Researcher: The target is an HTH hxlR-type domain-containing protein from Secundilactobacillus. Its site sets exposed leucines and aromatic rings beside basic side chains, so an antibody Fv has to cover a greasy surface while accommodating charge.

The target sequence is: MIVTKRDISVGTRVGLELINNKWYALILTNLTDDFSDFMILRKKIRGISTLNLLLAISKLMTLGLITDDDEYAYRLLPAGVAMQNVLNTLHHWGNQQLKGLNQATMR

The starting Fv, with heavy chain (HC) and light chain (LC) each numbered sequentially, is: VH: EVQLVESGGGLVQPGGSLRLSCAASGFTDDKIGFHWVRQAPGKGLEWVASIFPYIRRTYYADSVKGRFTISADTSKNTAYLQMNSLRAEDTAVYYCARILKVDGKDPLAYWGQGTLVTVSS VL: DIQMTQSPSSLSASVGDRVTITCRASQSIGDSLAWYQQKPGKAPKLLIYSASTLQSGVPSRFSGSRSGTDFTLTISSLQPEDFATYYCQQNMAILLTFGQGTKVEIK

Modeller: Every structure and binding effect here is predicted, not measured. Each step is compared with the template, the best design so far.

Researcher: What does HC Y59G + HC I99L do?

Modeller: The calculation strongly disfavors it and finds no reliable binding pose. HC Y59, in CDR-H2, rests against target Y72, while HC I99 only grazes target L51. Glycine removes the ring, a plausible cost, though the replacements are not separated.

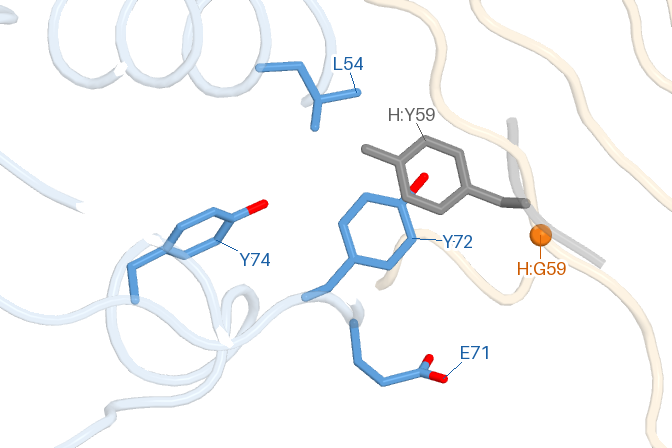
HC Y59G near target L54, E71, Y72 and Y74, with the old side chain gray, the new one orange and target residues blue. Each close-up shows one of several predicted models, with close polar atoms joined by dashes; the description keeps to bonds found in a majority of the models.

Researcher: And HC P53V + HC Y54I + LC M92R + LC L95K?

Modeller: Strongly disfavored, with no dependable pose. HC P53 has no steady contact, but HC Y54 covers target L55. In CDR-L3, LC M92 lies against target M39, R42 and K43, and LC L95 against Y72. Adding positive charge near that basic patch may be repulsive.

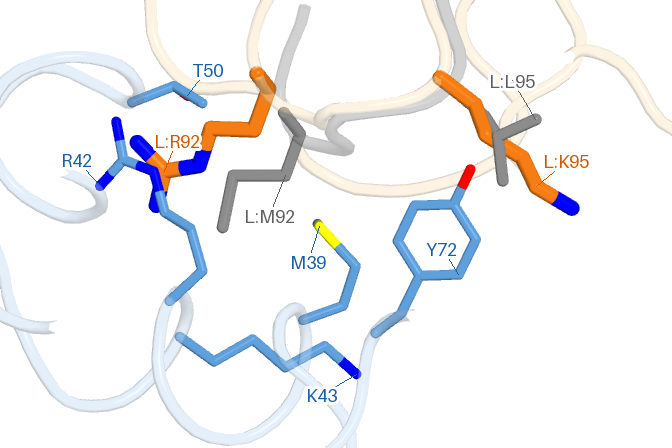
LC M92R and LC L95K with target M39, R42, K43, T50 and Y72.

Researcher: What about HC F52W + HC I55F + LC S32T + LC M92H?

Modeller: This set is also heavily disfavored, and its placement is uncertain. In the template, HC F52 and I55 cover the target's leucines, and LC S32 hydrogen-bonds to target R42. The hydrophobic and basic patches are disturbed together, so no single cause stands out.

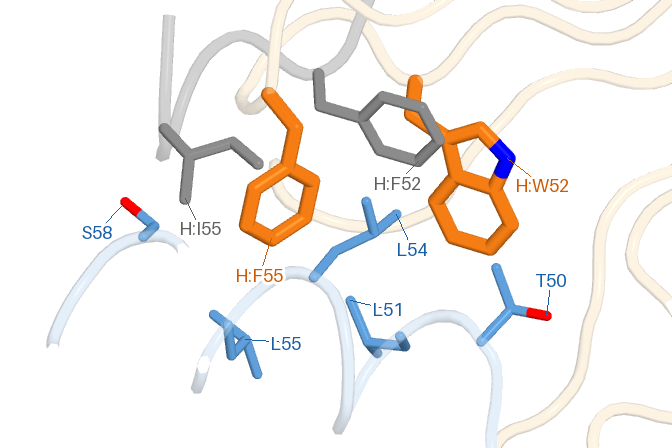
HC I55F and HC F52W with target T50, L51, L54, L55 and S58.

Researcher: How does HC Y59F + LC N91I fare?

Modeller: The calculation disfavors it. HC F59 keeps target Y72 and adds L54. LC I91 retains the backbone hydrogen bond to target R42 but loses the one to T50, so a hydrophobic side chain may suit this polar spot poorly.

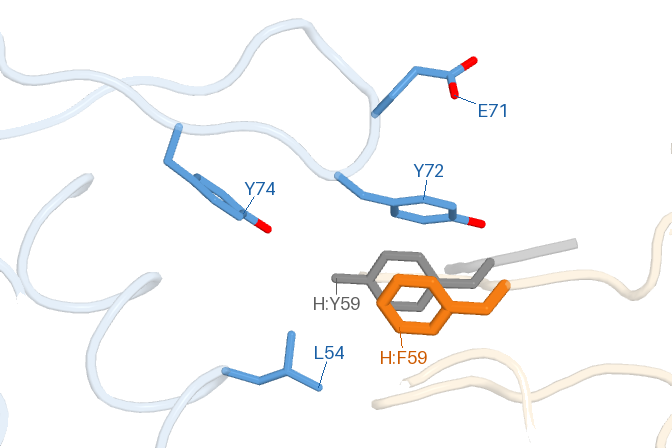
HC Y59F with target L54, E71, Y72 and Y74.

Researcher: And HC F52L + HC R57H + LC I94L + LC L95G?

Modeller: Disfavored by a wide margin, without a credible pose. HC R57 forms a salt bridge with target D68 that histidine is unlikely to keep. The other replacements reshape or remove side chains covering target F38, L51, L54 and Y72.

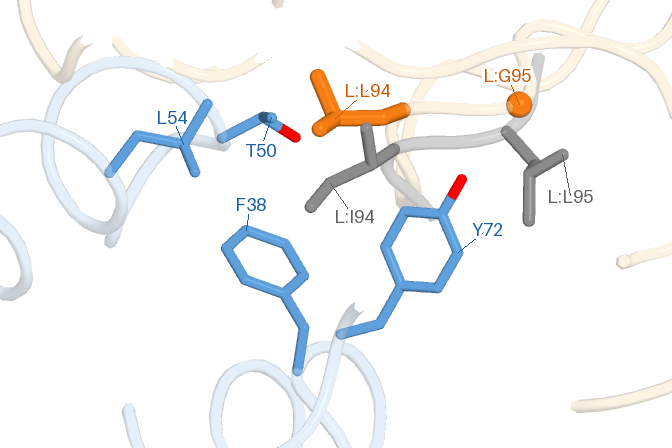
LC I94L and LC L95G, overlaid on the template's pose, with target F38, T50, L54 and Y72.

Researcher: What happens with HC I32Y + LC Q27Y?

Modeller: The pair is strongly disfavored, and no pose is trustworthy. HC I32 only brushes target L51, while LC Q27 touches target M39 and hydrogen-bonds to K43. Either ring might crowd the interface, but the contacts cannot settle that.

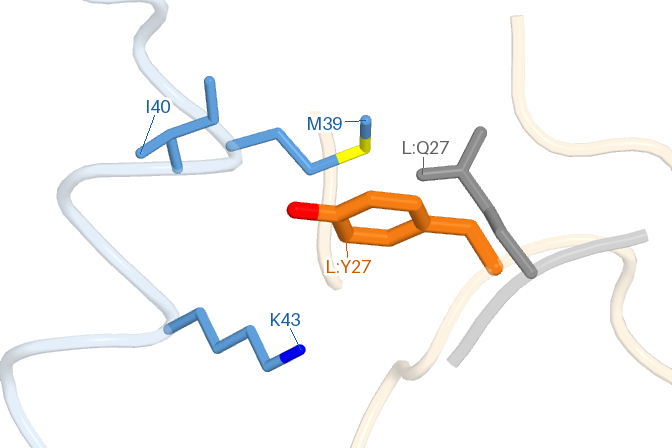
LC Q27Y with target M39, I40 and K43.

Researcher: What about HC Y59I + HC K101Q?

Modeller: The calculation favors it, and it becomes the template. HC I59 still contacts target Y72, so a ring is not required there. In CDR-H3, K101 lay against target L51, whereas Q101 hydrogen-bonds to target S49 and N52. HC R57 also gains contact with target Y72 and the E71 backbone, and HC I99 settles against L51. A neutral amide plausibly suits those polar neighbors, though the replacements share the credit.

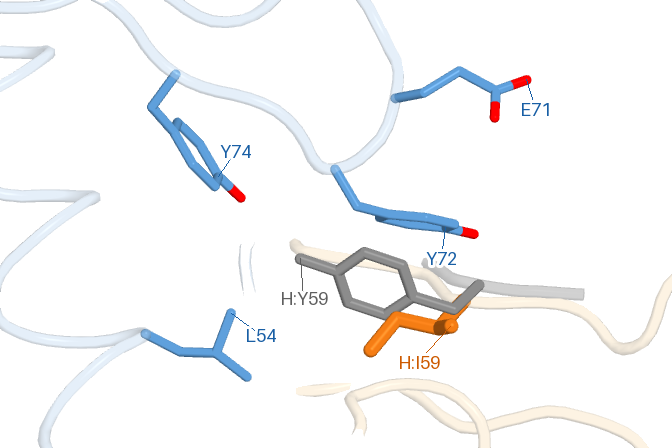
HC Y59I with target L54, E71, Y72 and Y74.

Researcher: From there, HC F52L + HC T58V + HC D106Y + LC S32D?

Modeller: It is heavily disfavored, leaving no reliable pose. HC T58 and LC S32 make only glancing contacts, but HC F52 covers target L51 and L54, and HC D106 hydrogen-bonds to the backbone of target T50 and L51. Tyrosine probably cannot stand in for that compact carboxylate.

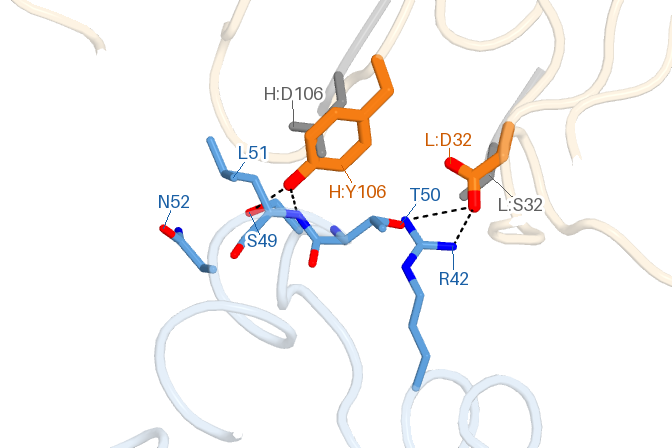
HC D106Y and LC S32D with target R42, S49, T50, L51 and N52.

Researcher: And HC G104Y + LC S32F?

Modeller: Disfavored by the calculation. Both small residues scarcely reach the target, whereas HC Y104 lies along its G47, I48 and S49, and LC F32 against its R42. The added contact does not explain the result; losing glycine's flexibility or covering polar groups may cost more than it earns.

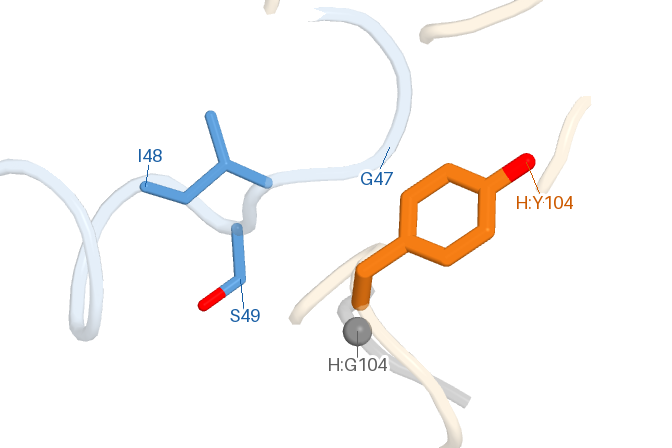
HC G104Y with target G47, I48 and S49.

Researcher: How about HC Y54K + LC M92D?

Modeller: The calculation strongly disfavors this pair and cannot place it with confidence. Lysine replaces the ring over target L55. Aspartate could complement target R42, but it gives up the methionine that also reaches M39 and K43.

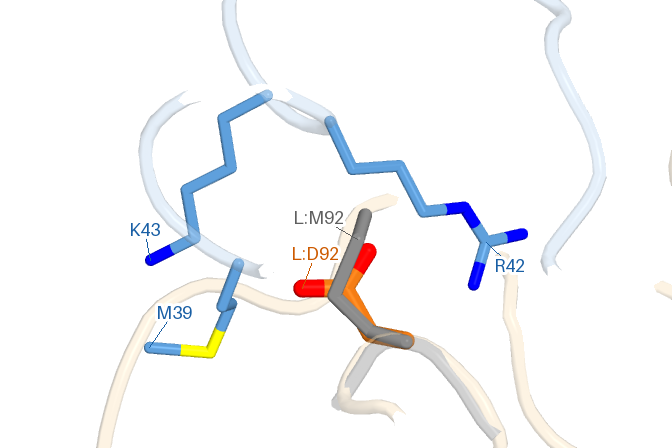
LC M92D, overlaid on the template's pose, with target M39, R42 and K43.

Researcher: And HC Y54G + HC D106Y?

Modeller: Again strongly disfavored, with no dependable pose. It removes both the ring on target L55 and the carboxylate that holds the target backbone at T50 and L51. Either loss could be responsible.

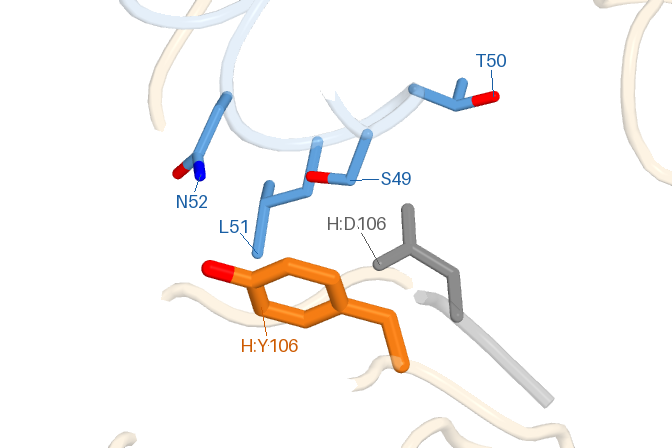
HC D106Y, overlaid on the template's pose, with target S49, T50, L51 and N52.

Researcher: What does LC M92Y + LC I94V give?

Modeller: A design the calculation disfavors. LC Y92 adds a backbone hydrogen bond to target T50 but loses K43, and LC V94 trades target Y72 for L54. HC R57 and T58 gain polar contacts, yet LC I2 and Q27 leave target M39, and the salt bridge from HC K65 to target E71 goes. The light chain seems to fit less well.

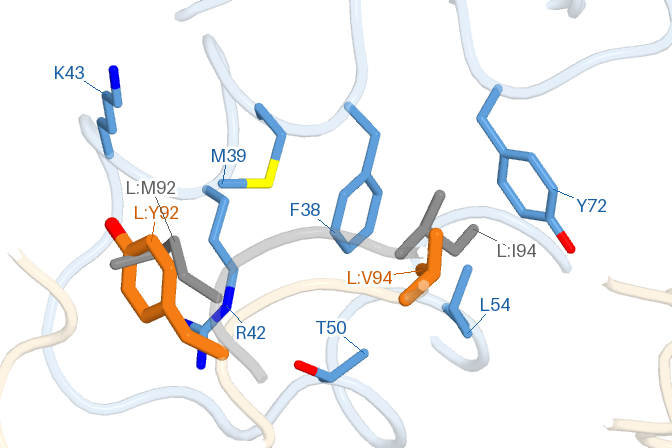
LC M92Y and LC I94V with target F38, M39, R42, K43, T50, L54 and Y72.

Researcher: And LC Q27F + LC N91D + LC M92D + LC I94Y?

Modeller: This combination is disfavored. LC D92 makes salt bridges with target R42 and R46, and LC Y94 keeps target F38 and Y72. However, D92 gives up target M39 and K43, LC F27 loses steady contact, and LC D91 and S28 lose backbone bonds to target R42 and K43, respectively. The new charge pairs apparently do not repay such losses.

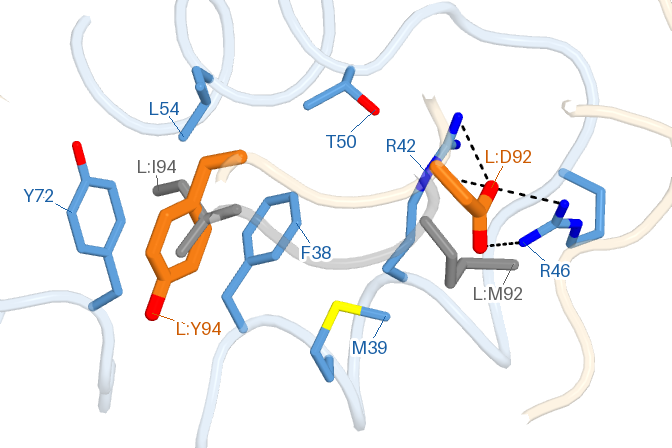
LC M92D and LC I94Y with target F38, M39, R42, R46, T50, L54 and Y72.

Researcher: What about HC Q101T + LC I94F?

Modeller: Heavily disfavored, and the pose is unresolved. Threonine may be too short for the bonds HC Q101 makes with target S49 and N52. Phenylalanine may also fit differently from LC I94 against target F38 and Y72.

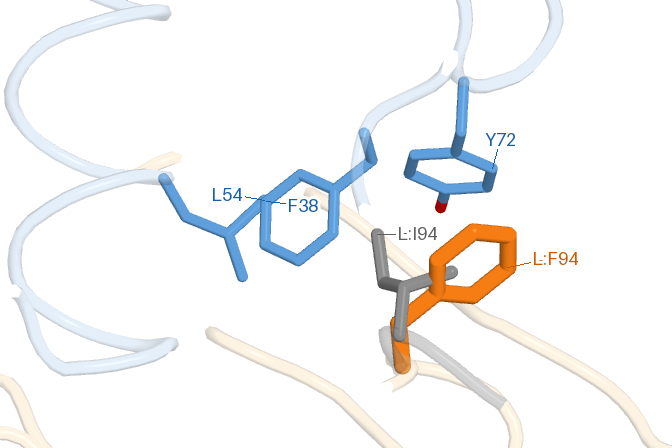
LC I94F with target F38, L54 and Y72.

Researcher: And HC I32L alone?

Modeller: The calculation is essentially indifferent, so the template stays. Both isomers just skim target L51 from CDR-H1, which may be why their branching matters little.

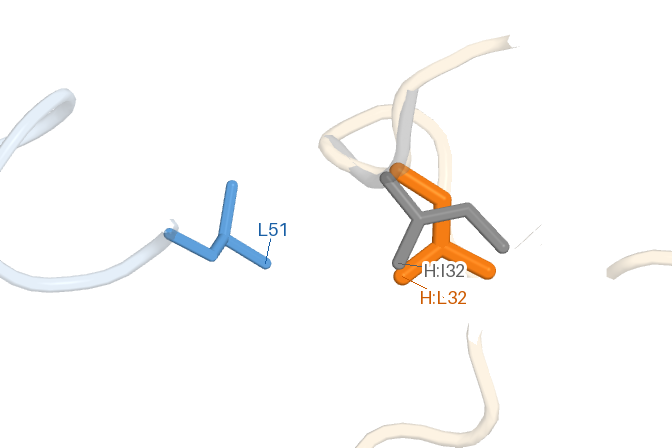
HC I32L with target L51.

Researcher: How does HC T58R + HC D106G fare?

Modeller: It is strongly disfavored, with no credible pose. Arginine adds bulk and charge where HC T58 grazes target Y72. Glycine removes the HC D106 carboxylate, again suggesting that its bonds to the target backbone matter.

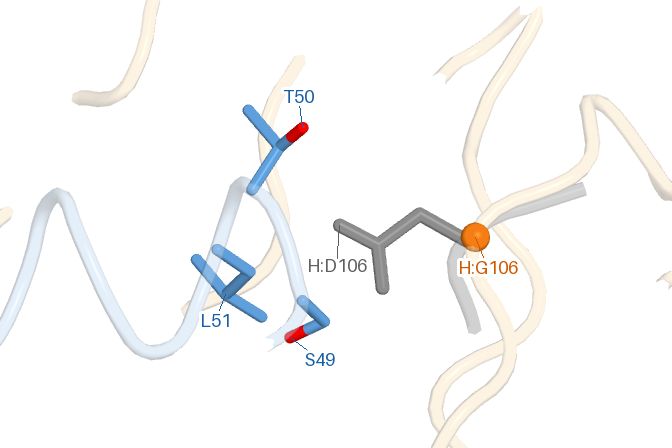
HC D106G, overlaid on the template's pose, with target S49, T50 and L51.

Researcher: And LC N91D by itself?

Modeller: Favored by the calculation, so it joins the template. The backbone hydrogen bonds to target R42 and T50 persist, and HC K65 loses its salt bridge to target E71, so contacts alone do not explain the gain. A negative charge of similar shape plausibly complements the basic patch. The earlier disfavored set containing N91D probably suffered from its other replacements.

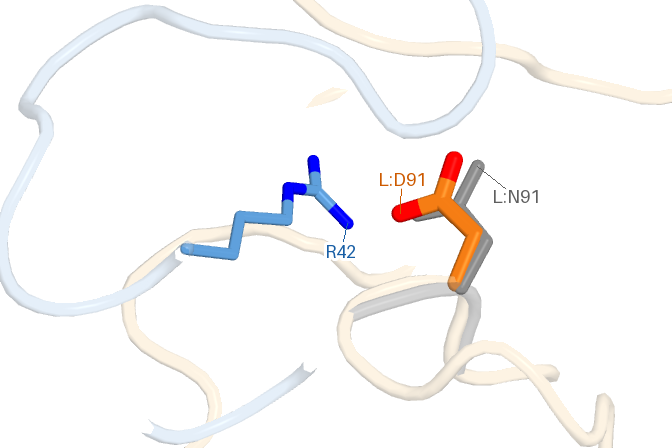
LC N91D with target R42.

Researcher: What about HC F52W + HC I55V + HC D103G + LC G30Y?

Modeller: The calculation favors it, and all four are carried forward. LC Y30, in CDR-L1, lies against target K43 and R46, which glycine did not reach; an aromatic face suits such long, cationic side chains. HC W52 keeps target L54 but leaves L51, HC V55 retains isoleucine's contacts, and HC 103 makes no steady contact either way. Elsewhere, HC R57 pairs with target D68, HC T58 bonds to Y72 and LC I94 reaches L54, while LC Q27 loses M39 and LC D91 its bond to T50. No replacement can be credited alone, and F52W also appeared in a strongly disfavored set, so context seems to matter.

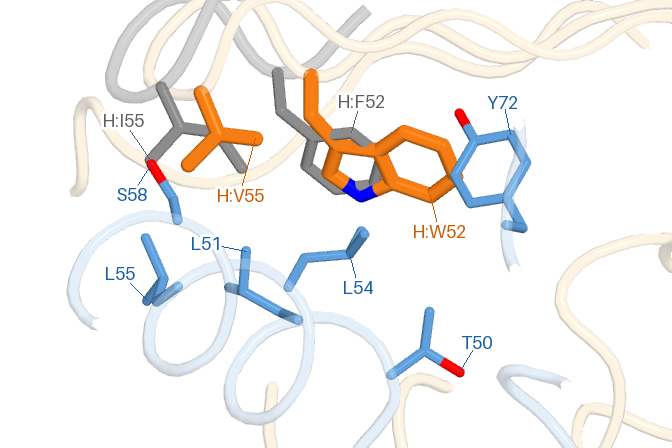
HC I55V and HC F52W with target T50, L51, L54, L55, S58 and Y72.

Researcher: Which design is best overall?

Modeller: That one, with HC F52W + I55V + Y59I + K101Q + D103G and LC G30Y + N91D. The calculation strongly favors it over the start and models its interface with confidence.

Its sequence is: VH: EVQLVESGGGLVQPGGSLRLSCAASGFTDDKIGFHWVRQAPGKGLEWVASIWPYVRRTIYADSVKGRFTISADTSKNTAYLQMNSLRAEDTAVYYCARILQVGGKDPLAYWGQGTLVTVSS VL: DIQMTQSPSSLSASVGDRVTITCRASQSIYDSLAWYQQKPGKAPKLLIYSASTLQSGVPSRFSGSRSGTDFTLTISSLQPEDFATYYCQQDMAILLTFGQGTKVEIK

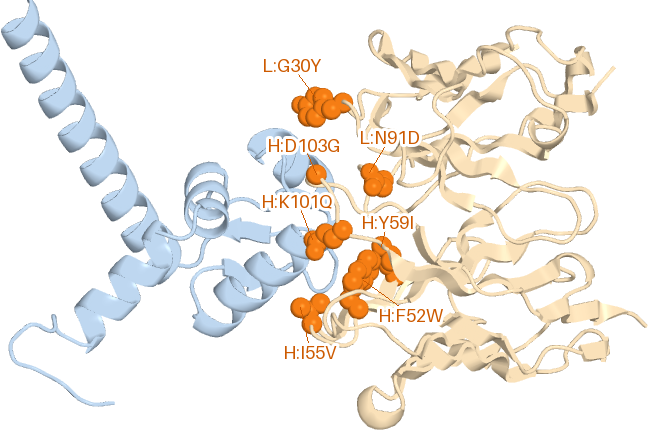
The whole final complex, with the target pale blue, the binder pale orange and side chains that differ from the start as orange spheres.

Researcher: So what does this target want from a binder?

Modeller: The predictions favor hydrophobic cover for target L54, L55, F38 and Y72, supplied by aromatics at HC 52 and 54 and branched aliphatics at HC 55, HC 59 and LC 94. They favor well-placed polar partners: HC D106 for the target's T50 and L51 backbone, HC Q101 for its S49 and N52, and HC R57 for its D68. Around target R42, K43 and R46, they favor aspartate at LC 91, methionine at LC 92 and tyrosine at LC 30.

They disfavor designs that replace HC Y54, HC D106, LC M92 or LC I94, although those positions only ever change alongside others. Extra rings or salt bridges are no guarantee of a predicted gain, especially when they displace existing contacts.